The target is a phospholipase/carboxylesterase/thioesterase domain-containing protein from Pseudomonas.

Target sequence: MTQNIAFSELQHEPQSGLYYRRATNSEVPRARLLLLHGVGGNESNLAGLARFLPPALDLILLRAPLQIAPQGFAWFQVNFTSTGPVIQADQAEASRNRLLSFIQSQPQMPTVIAGFSQGGILSSSVALSAPNCVAGFGLLSGRILPELEPHIAPREALRSLSARYRQG

Starting nanobody, numbered sequentially along the chain: QVKLEESGGGLVQAGGSLRLSCAASGSTFSIDYMGWFRQAPGKEREFVADILLRDGSTYYADSVKGRFTIYRDNYKNTVYLQMNSLKPEDTAVYYCNAFILRTVQLYWGQGTQVTVSS

Modelled complex:
Amino acid sequence: MTQNIAFSELQHEPQSGLYYRRATNSEVPRARLLLLHGVGGNESNLAGLARFLPPALDLILLRAPLQIAPQGFAWFQVNFTSTGPVIQADQAEASRNRLLSFIQSQPQMPTVIAGFSQGGILSSSVALSAPNCVAGFGLLSGRILPELEPHIAPREALRSLSARYRQG
Amino acid sequence: QVKLEESGGGLVQAGGSLRLSCAASGSTFSIDYMGWFRQAPGKEREFVADILLRDGSTYYADSVKGRFTIYRDNYKNTVYLQMNSLKPEDTAVYYCNAFILRTVQLYWGQGTQVTVSS
């Protein structure tokens, strides 16, 4: 029988205004992991990772606030110019603040935030701007579904953050 | 980097017992969870058990509860899976894994075969 991870129906968190789905646990969670999809994705994109994560995690799949297609959402939009991509900085800042509000709305426990593409950018932004609100962050890489690369090698900045949290 | 080395697999008759070991080496200080998954031929890899290294809390798949016990050696970063009352459906390659929560990193061993004959 295939291992089956059940997720809640889509939920709304009123302080942040974010929508999410939460993995169903039969055990008391010891830590929380927030997963952020990339531009044009949705909360279901990273669900396939759940089967390989410790089941005692409070796993939350977040939906980005900006709808850009019927089932496609973004944390911030990017304009592609002749000199490269330019993000909508006020949208990125708003999304960072919504994520902080979401974290603060949840019962206190060690929390890590991780994401794919722009979700990864926001994960690092939350962790680096509010290190007391999260225990760390993850940058997901490559094709995440299916999992061909189940571990994420941190960049130098991420390594520095990880070392600090390991000592705490 | 973390390296995981499994041992203890083999052939055992139904109703028998086997103990698997997984030794972690390398940058092991940051590992939060160690555990076991298994994969039977033609099936997807599935969770068996894990242990939170900090406090020894354990979690089991329903299919193994009451038959399997995971435990750890506090100083060597070695975990064990005691498998009792083995059934033919427990036949699989058993993979050790380690999870570092703070960076969302998963590590896998190469696997050890467990075969339960009827």
């Amino acid at each position: 029988m295939t291992q089956n991870i059940a997720f809640s129906e889509l939920q709304h968190e009123p302080q942040s205004g974010l929508y999410y789905r939460r993995a169903t646990n039969s055990e008391v969670p010891r830590a929380r992991l927030l997963l952020l999809h990339g531009v044009g994705g949705n909360e279901s994109n990273l669900a396939g990772l759940a089967r390989f994560l410790p089941p005692a995690l409070d796993l939350i799949l977040l939906r980005a606030p900006l709808q850009i297609a019927p089932q496609g959402f973004a944390w911030f939009q990017v304009n592609f110019t002749s000199t490269g991509p330019v993000i909508q900085a006020d949208q990125a800042e708003a999304s960072r603040n919504r994520l902080l509000s979401f974290i603060q709305s949840q019962p206190q426990m060690p929390t890590v935030i991780a994401g794919f593409s722009q979700g990864g950018i926001l994960s690092s932004s939350v962790a680096l701007s509010a290190p007391n609100c999260v225990a760390g962050f993850g940058l997901l890489s490559g094709r995440i579904l299916p999992e061909l690369e189940p571990h994420i090698a941190p960049r130098e900045a991420l390594r520095s953050l990880s070392a600090r949290y390991r000592q705490g | 980097q973390v390296k995981l080395e499994e041992s203890g697999g083999g052939l055992v008759q139904a109703g028998g017992s086997l103990r698997l070991s997984c030794a972690a080496s390398g940058s092991t200080f940051s590992i939060d969870y160690m555990g076991w998954f298994r994969q039977a031929p033609g099936k997807e890899r599935e969770f068996v058990a894990d242990i939170l290294l900090r406090d020894g809390s354990t979690y089991y798949a329903d299919s193994v509860k009451g038959r399997f016990t995971i435990y750890r050696d506090n100083y060597k970063n070695t975990v064990y899976l005691q498998m009792n009352s083995l059934k033919p459906e427990d036949t699989a390659v058993y993979y050790c894994n380690a999870f570092i929560l703070r960076t969302v990193q998963l590590y896998w061993g190469q696997g050890t075969q467990v075969t339960v004959s009827s």

All structures and binding outcomes here are computed, and none has been tested by experiment.

## An acid in CDR1

What does S30->D do to the starting nanobody?

Prediction: Computed binding stays about the same. The binder's S30 only grazes target R166, and after a shift in pose the aspartate grazes target Y165 instead. The new charge forms no salt bridge, and the starting design remains the parent.

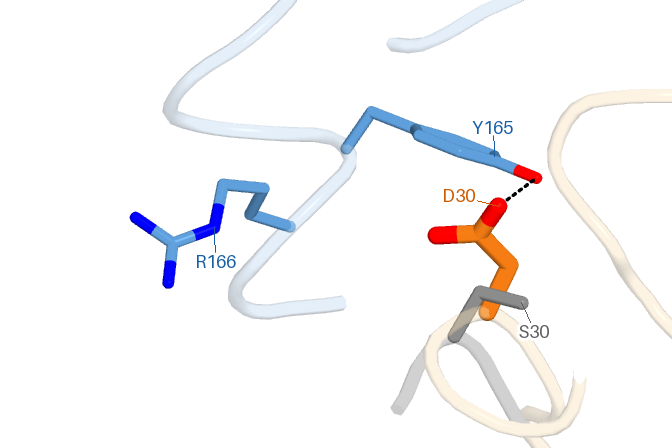
S30->D near target Y165 and R166, with the old side chain in gray, the new one in orange and target residues in blue. Here and below, any dashes link polar atoms that lie close in one sampled model; a bond that most other predictions lack is treated as absent in the text.

## Swaps in two loops

How does D55->Y + Y59->F + V104->T compare with the parent?

Prediction: Computed binding goes down sharply. The binder's D55 forms a salt bridge with target R30, whereas tyrosine merely rests against it. F59 keeps the contacts with target E27 and P55. In CDR3, V104 sits on target L33, A114 and G138; threonine loses G138 and brings a hydroxyl to a nonpolar patch. Either the lost charge pair or the added polarity could be costly.

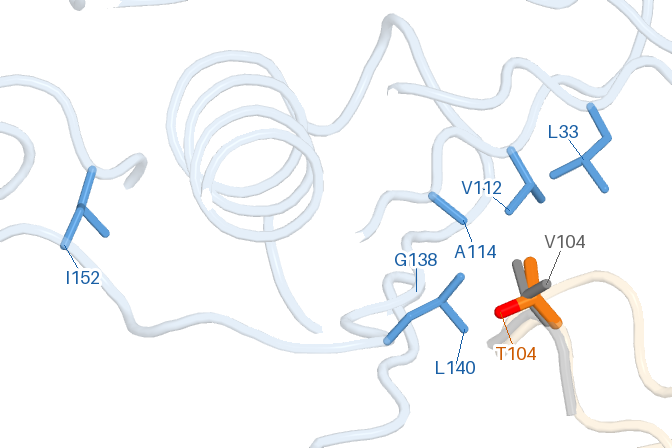
V104->T among target L33, V112, A114 and G138.

## Neighbors in CDR3

What happens with V104->L + Q105->H?

Prediction: This mutant is far less likely to bind, by the model, which cannot place it reliably. The binder's Q105 has no lasting contact to lose, so suspicion falls on position 104. Leucine is nonpolar like valine, but may be too long for the space over target L33, A114 and G138.

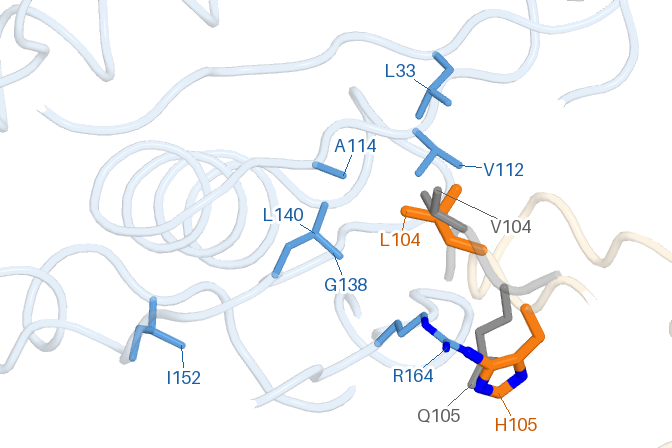
V104->L + Q105->H, with target L33, V112, A114 and G138.

## Along the CDR3 loop

Does L101->V + R102->M + V104->I help or hurt?

Prediction: It is expected to hurt badly, and no dependable pose emerges. In the parent, L101 lies against target V112, while R102 touches target Y165 and hydrogen-bonds, backbone to backbone, with target F137. Methionine could make that bond too, but reshaping three side chains may keep the loop from settling against the target's strands. No single swap can be blamed.

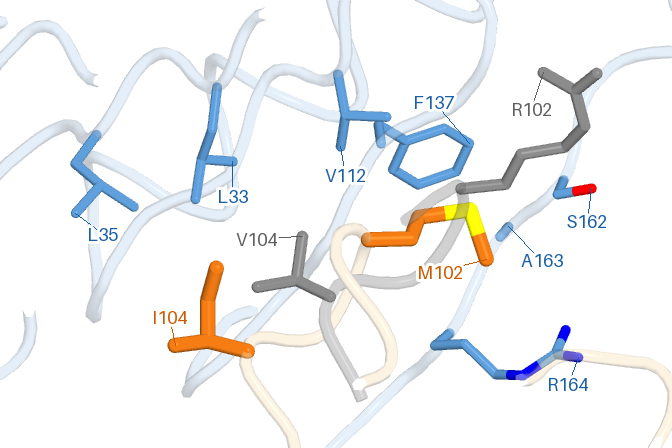
R102->M + V104->I, with target L33, V112, F137 and R164.

## Two threonines and a phenylalanine

Where does L52->T + N97->T + Y107->F leave the design?

Prediction: Predicted affinity increases. Yet none of the new side chains holds a steady contact, and the faint ones from binder L52 to target R30 and binder N97 to target F52 vanish. The pose shifts: binder F37 meets target R51, binder D50 meets target P55, and L101 replaces F99 against target L57. The benefit may be indirect and cannot be assigned to one swap. This mutant becomes the parent.

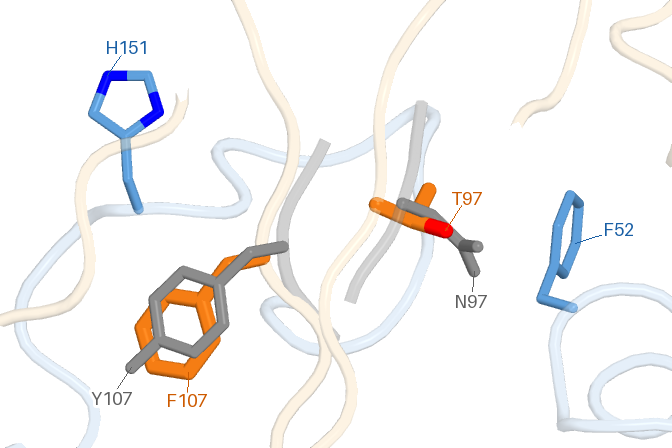
N97->T + Y107->F, with target F52 and H151.

## Exchanging aromatics

What follows from Y33->W + F107->Y?

Prediction: The mutant is superior by the score. The binder's Y33 touches target P54 and L57; tryptophan keeps both and adds R30 and A56. Its broader ring plausibly covers this loop better, while position 107 stays out of steady contact. As the pose adjusts, binder F99 takes target L57 back from L101, and binder D50 leaves target P55 and comes near the like-charged target E27. Both swaps are carried forward.

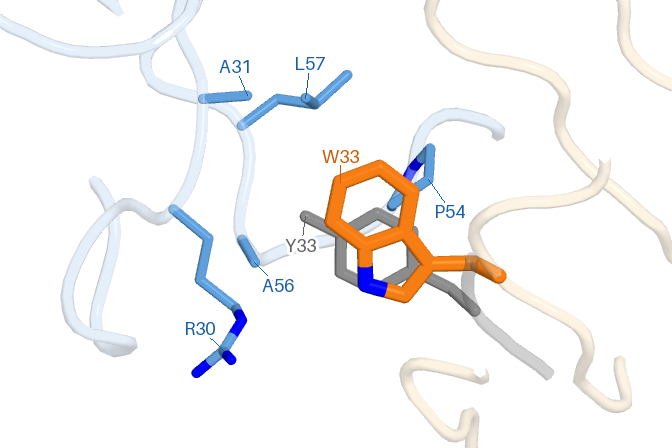
Y33->W beside target R30, P54, A56 and L57.

## Revisiting position 52

What if T52->L puts the original leucine back in CDR2?

Prediction: Computed binding goes up. Threonine hardly reaches target R30, whereas leucine packs against it, probably along the arginine's hydrocarbon stem. The pose moves and binder D50 is no longer close to target E27, which may relieve repulsion. The gain comes despite losing a hydrogen bond from binder Y59 to target S26 and a contact with target M1. This is the new parent.

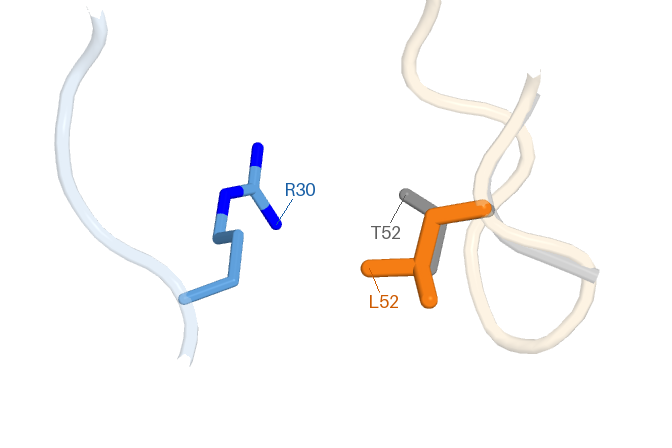
T52->L next to target R30.

## A charge at position 101

How does the binder respond to L101->E?

Prediction: Predicted affinity decreases steeply, and the model finds no convincing pose. The parent's L101 nestles against target A31 and V112. Neither side chain can pair with a carboxylate, so glutamate would presumably give up water and gain little in return.

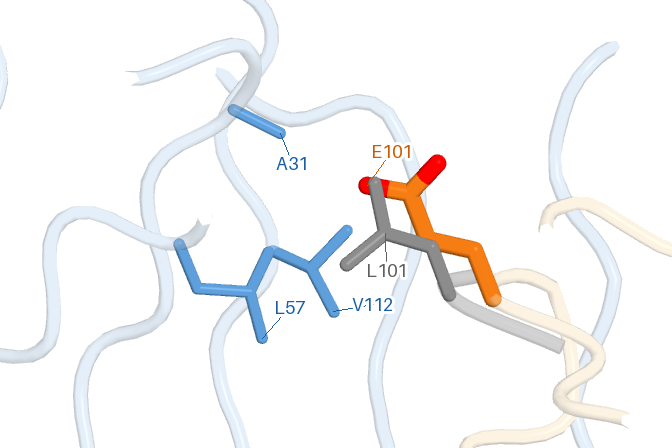
L101->E laid onto the parent's pose, with target A31, L57 and V112.

## Arginine and glycine

What is the effect of Y59->R + V104->G?

Prediction: The mutant is far inferior by the score. Binder R59 keeps target P55 but loses E27, despite their opposite charges. Glycine has no side chain to fill valine's place and only skims target L33, V112 and L140. In the shifted pose, binder E46 and F47 let go of target Q3, and F47 also leaves target P55. New contacts from binder R45 to target F52 and binder Q105 to the backbone of target L139 evidently do not compensate.

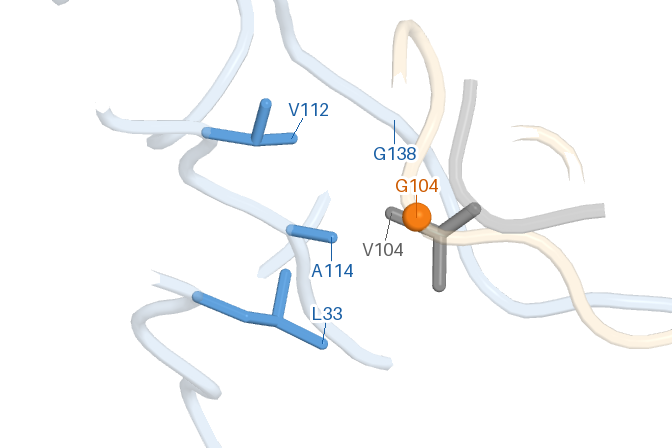
V104->G, with target L33, V112, A114 and G138.

## A large ring in CDR2

What does D50->W bring?

Prediction: Computed binding is essentially unchanged. The binder's D50 just brushes target P54 and P55, while tryptophan lies against both and against L53. But the pose shifts, and binder W33, F47 and F99 lose target R30, P55 and L57, respectively. Gains and losses seem to cancel, and the parent keeps D50.

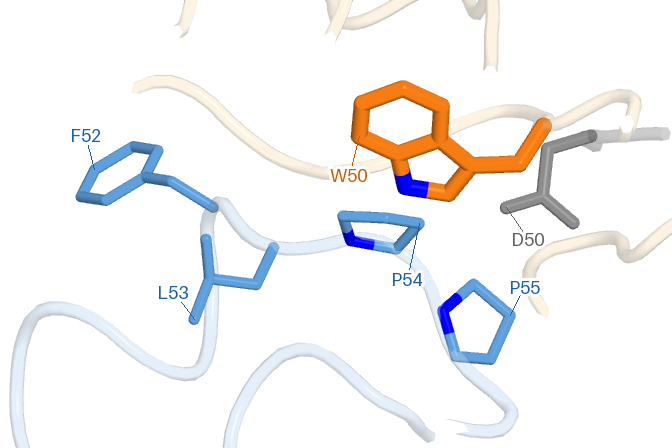
D50->W alongside target F52, L53, P54 and P55.

## Positions 99 and 101

How does F99->Q + L101->A fare?

Prediction: It is much less likely to bind, by the model, and has no reliable pose. The binder's F99 covers target L53, P54 and L57, and L101 covers target A31 and V112. A polar glutamine and a short alanine would strip much of the hydrophobic surface from both spots, though their separate costs are unknown.

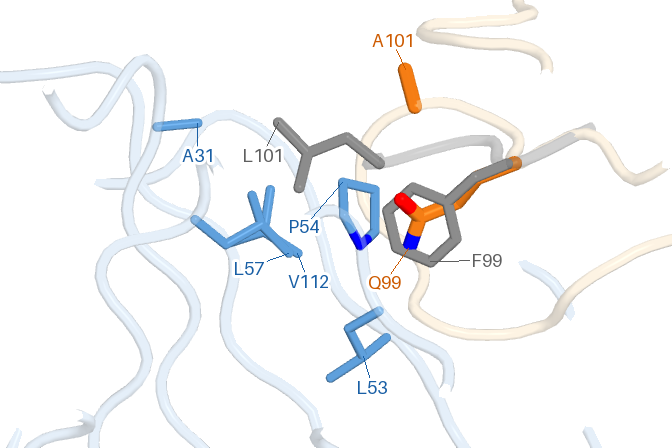
F99->Q + L101->A laid onto the parent's pose, with target A31, L53, P54, L57 and V112.

## Glutamate with a second swap

What comes of L101->E + Y107->L?

Prediction: Computed binding again goes down sharply, with no trustworthy pose. The binder's Y107 makes no steady contact, and leucine there offers no rescue. Since L101->E alone has a similar effect, a charge facing target A31 and V112 is explanation enough.

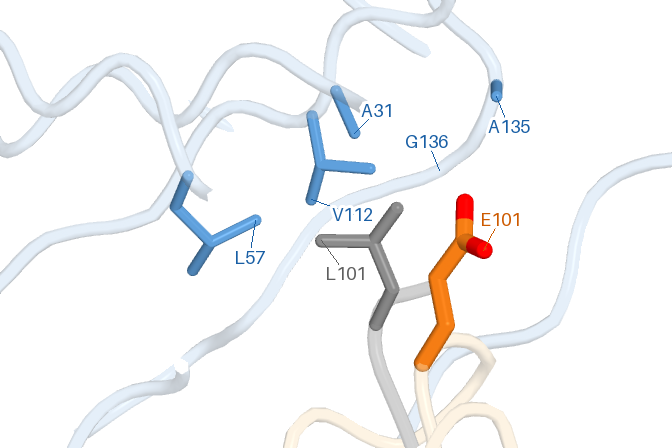
L101->E laid onto the parent's pose, with target A31, L57, V112 and A135.

## CDR1 and CDR3 together

What does the model make of W33->N + L101->F + Q105->D?

Prediction: The combination is expected to hurt a great deal. Binder N33 retains only target P54, giving up R30, A56 and L57. F101 spreads beyond target A31 and V112 to R32, L57, P110 and T111, while D105 has no steady partner. The pose shifts, breaking backbone hydrogen bonds from binder R45 to target R51 and binder F47 to target Q3. More contact at one position need not mean a better fit overall.

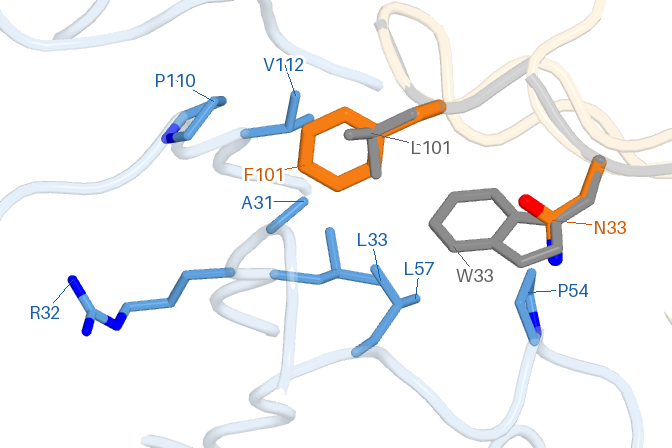
W33->N + L101->F, with target A31, R32, P54, L57, P110 and V112.

## The end of CDR3

Which way does L106->Y + Y107->F move the design?

Prediction: Predicted affinity decreases, though less drastically. Like leucine, binder Y106 rests on target F52, and it adds a hydrogen bond to that residue's backbone. However, the pose shifts and binder E46 and F47 lose target Q3. Position 107 still has no steady contact, so the bulkier residue at 106 may be nudging the nanobody out of place.

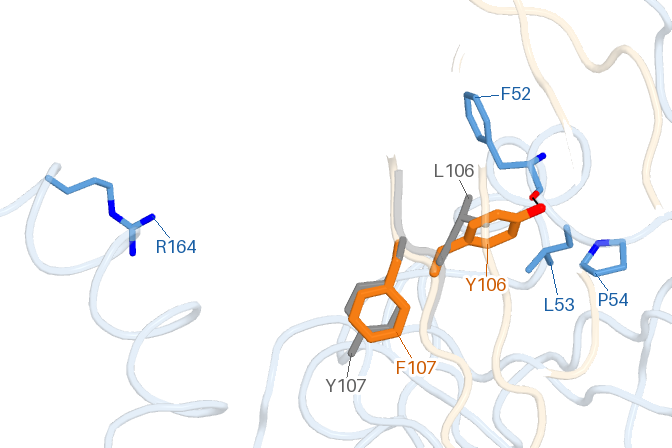
L106->Y + Y107->F, with target F52, L53 and P54.

## One hydroxyl

And what does Y107->F do alone?

Prediction: The mutant is about level by the score, and the parent stays. Neither ring engages the target steadily, though binder V104 picks up target V112. This points to L106->Y as the cause of the previous decline, and suggests that W33 drove the earlier gain from Y33->W + F107->Y.

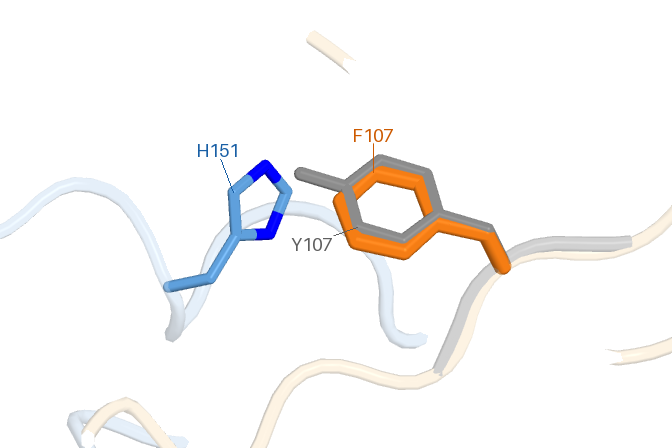
Y107->F near target H151, with the parent laid onto the new pose.

## Histidine and methionine

What is the result of F99->H + L101->M?

Prediction: Computed binding goes down a long way, and the pose is uncertain. Histidine keeps a ring but is smaller and more polar than the phenylalanine on target L53, P54 and L57. Methionine stays nonpolar but lacks the branched shape that leucine presents to target A31 and V112. Either mismatch could be responsible.

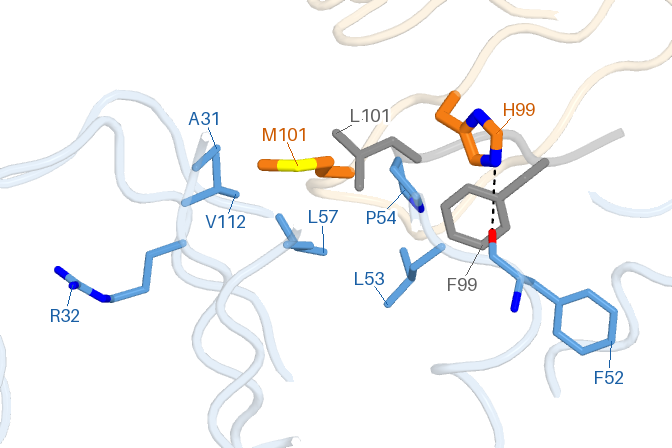
F99->H + L101->M, with target A31, L53, P54, L57 and V112.

## The resulting design

The best design is the parent produced by T52->L. It differs from the start by Y33->W + N97->T, is far superior by the score, and has a confidently modelled interface.

Final sequence: QVKLEESGGGLVQAGGSLRLSCAASGSTFSIDWMGWFRQAPGKEREFVADILLRDGSTYYADSVKGRFTIYRDNYKNTVYLQMNSLKPEDTAVYYCTAFILRTVQLYWGQGTQVTVSS

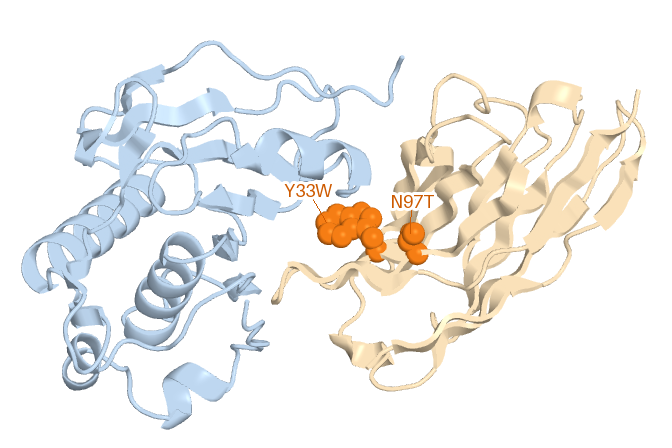
The final complex, with the target in pale blue, the binder in pale orange and side chains that differ from the start as orange spheres.

## What this target wants

The predictions favor a closely fitted, nonpolar CDR3. Binder F99 covers target L53, P54 and L57; L101 meets target A31 and V112; and V104 sits on target L33, A114 and G138. Between them, binder R102 hydrogen-bonds to the backbone of target A135 and F137. Every mutant altering 99, 101 or 104 scores far lower, although only L101->E is tested alone.

Around the target's R30, they favor a broad aromatic at binder position 33, leucine at 52 and the salt-bridging D55. Binder F37, L106 and W108 gather on target F52, while E44 and R45 hold target R51. The better designs also carry T97, whose own contribution is unresolved.

The predictions argue against charge at binder position 101, tyrosine at 106 and, less certainly, any change of size or polarity at 99 and 104. Added contacts bring no predicted gain in mutants that also loosen the framework's hold on target Q3 or P55.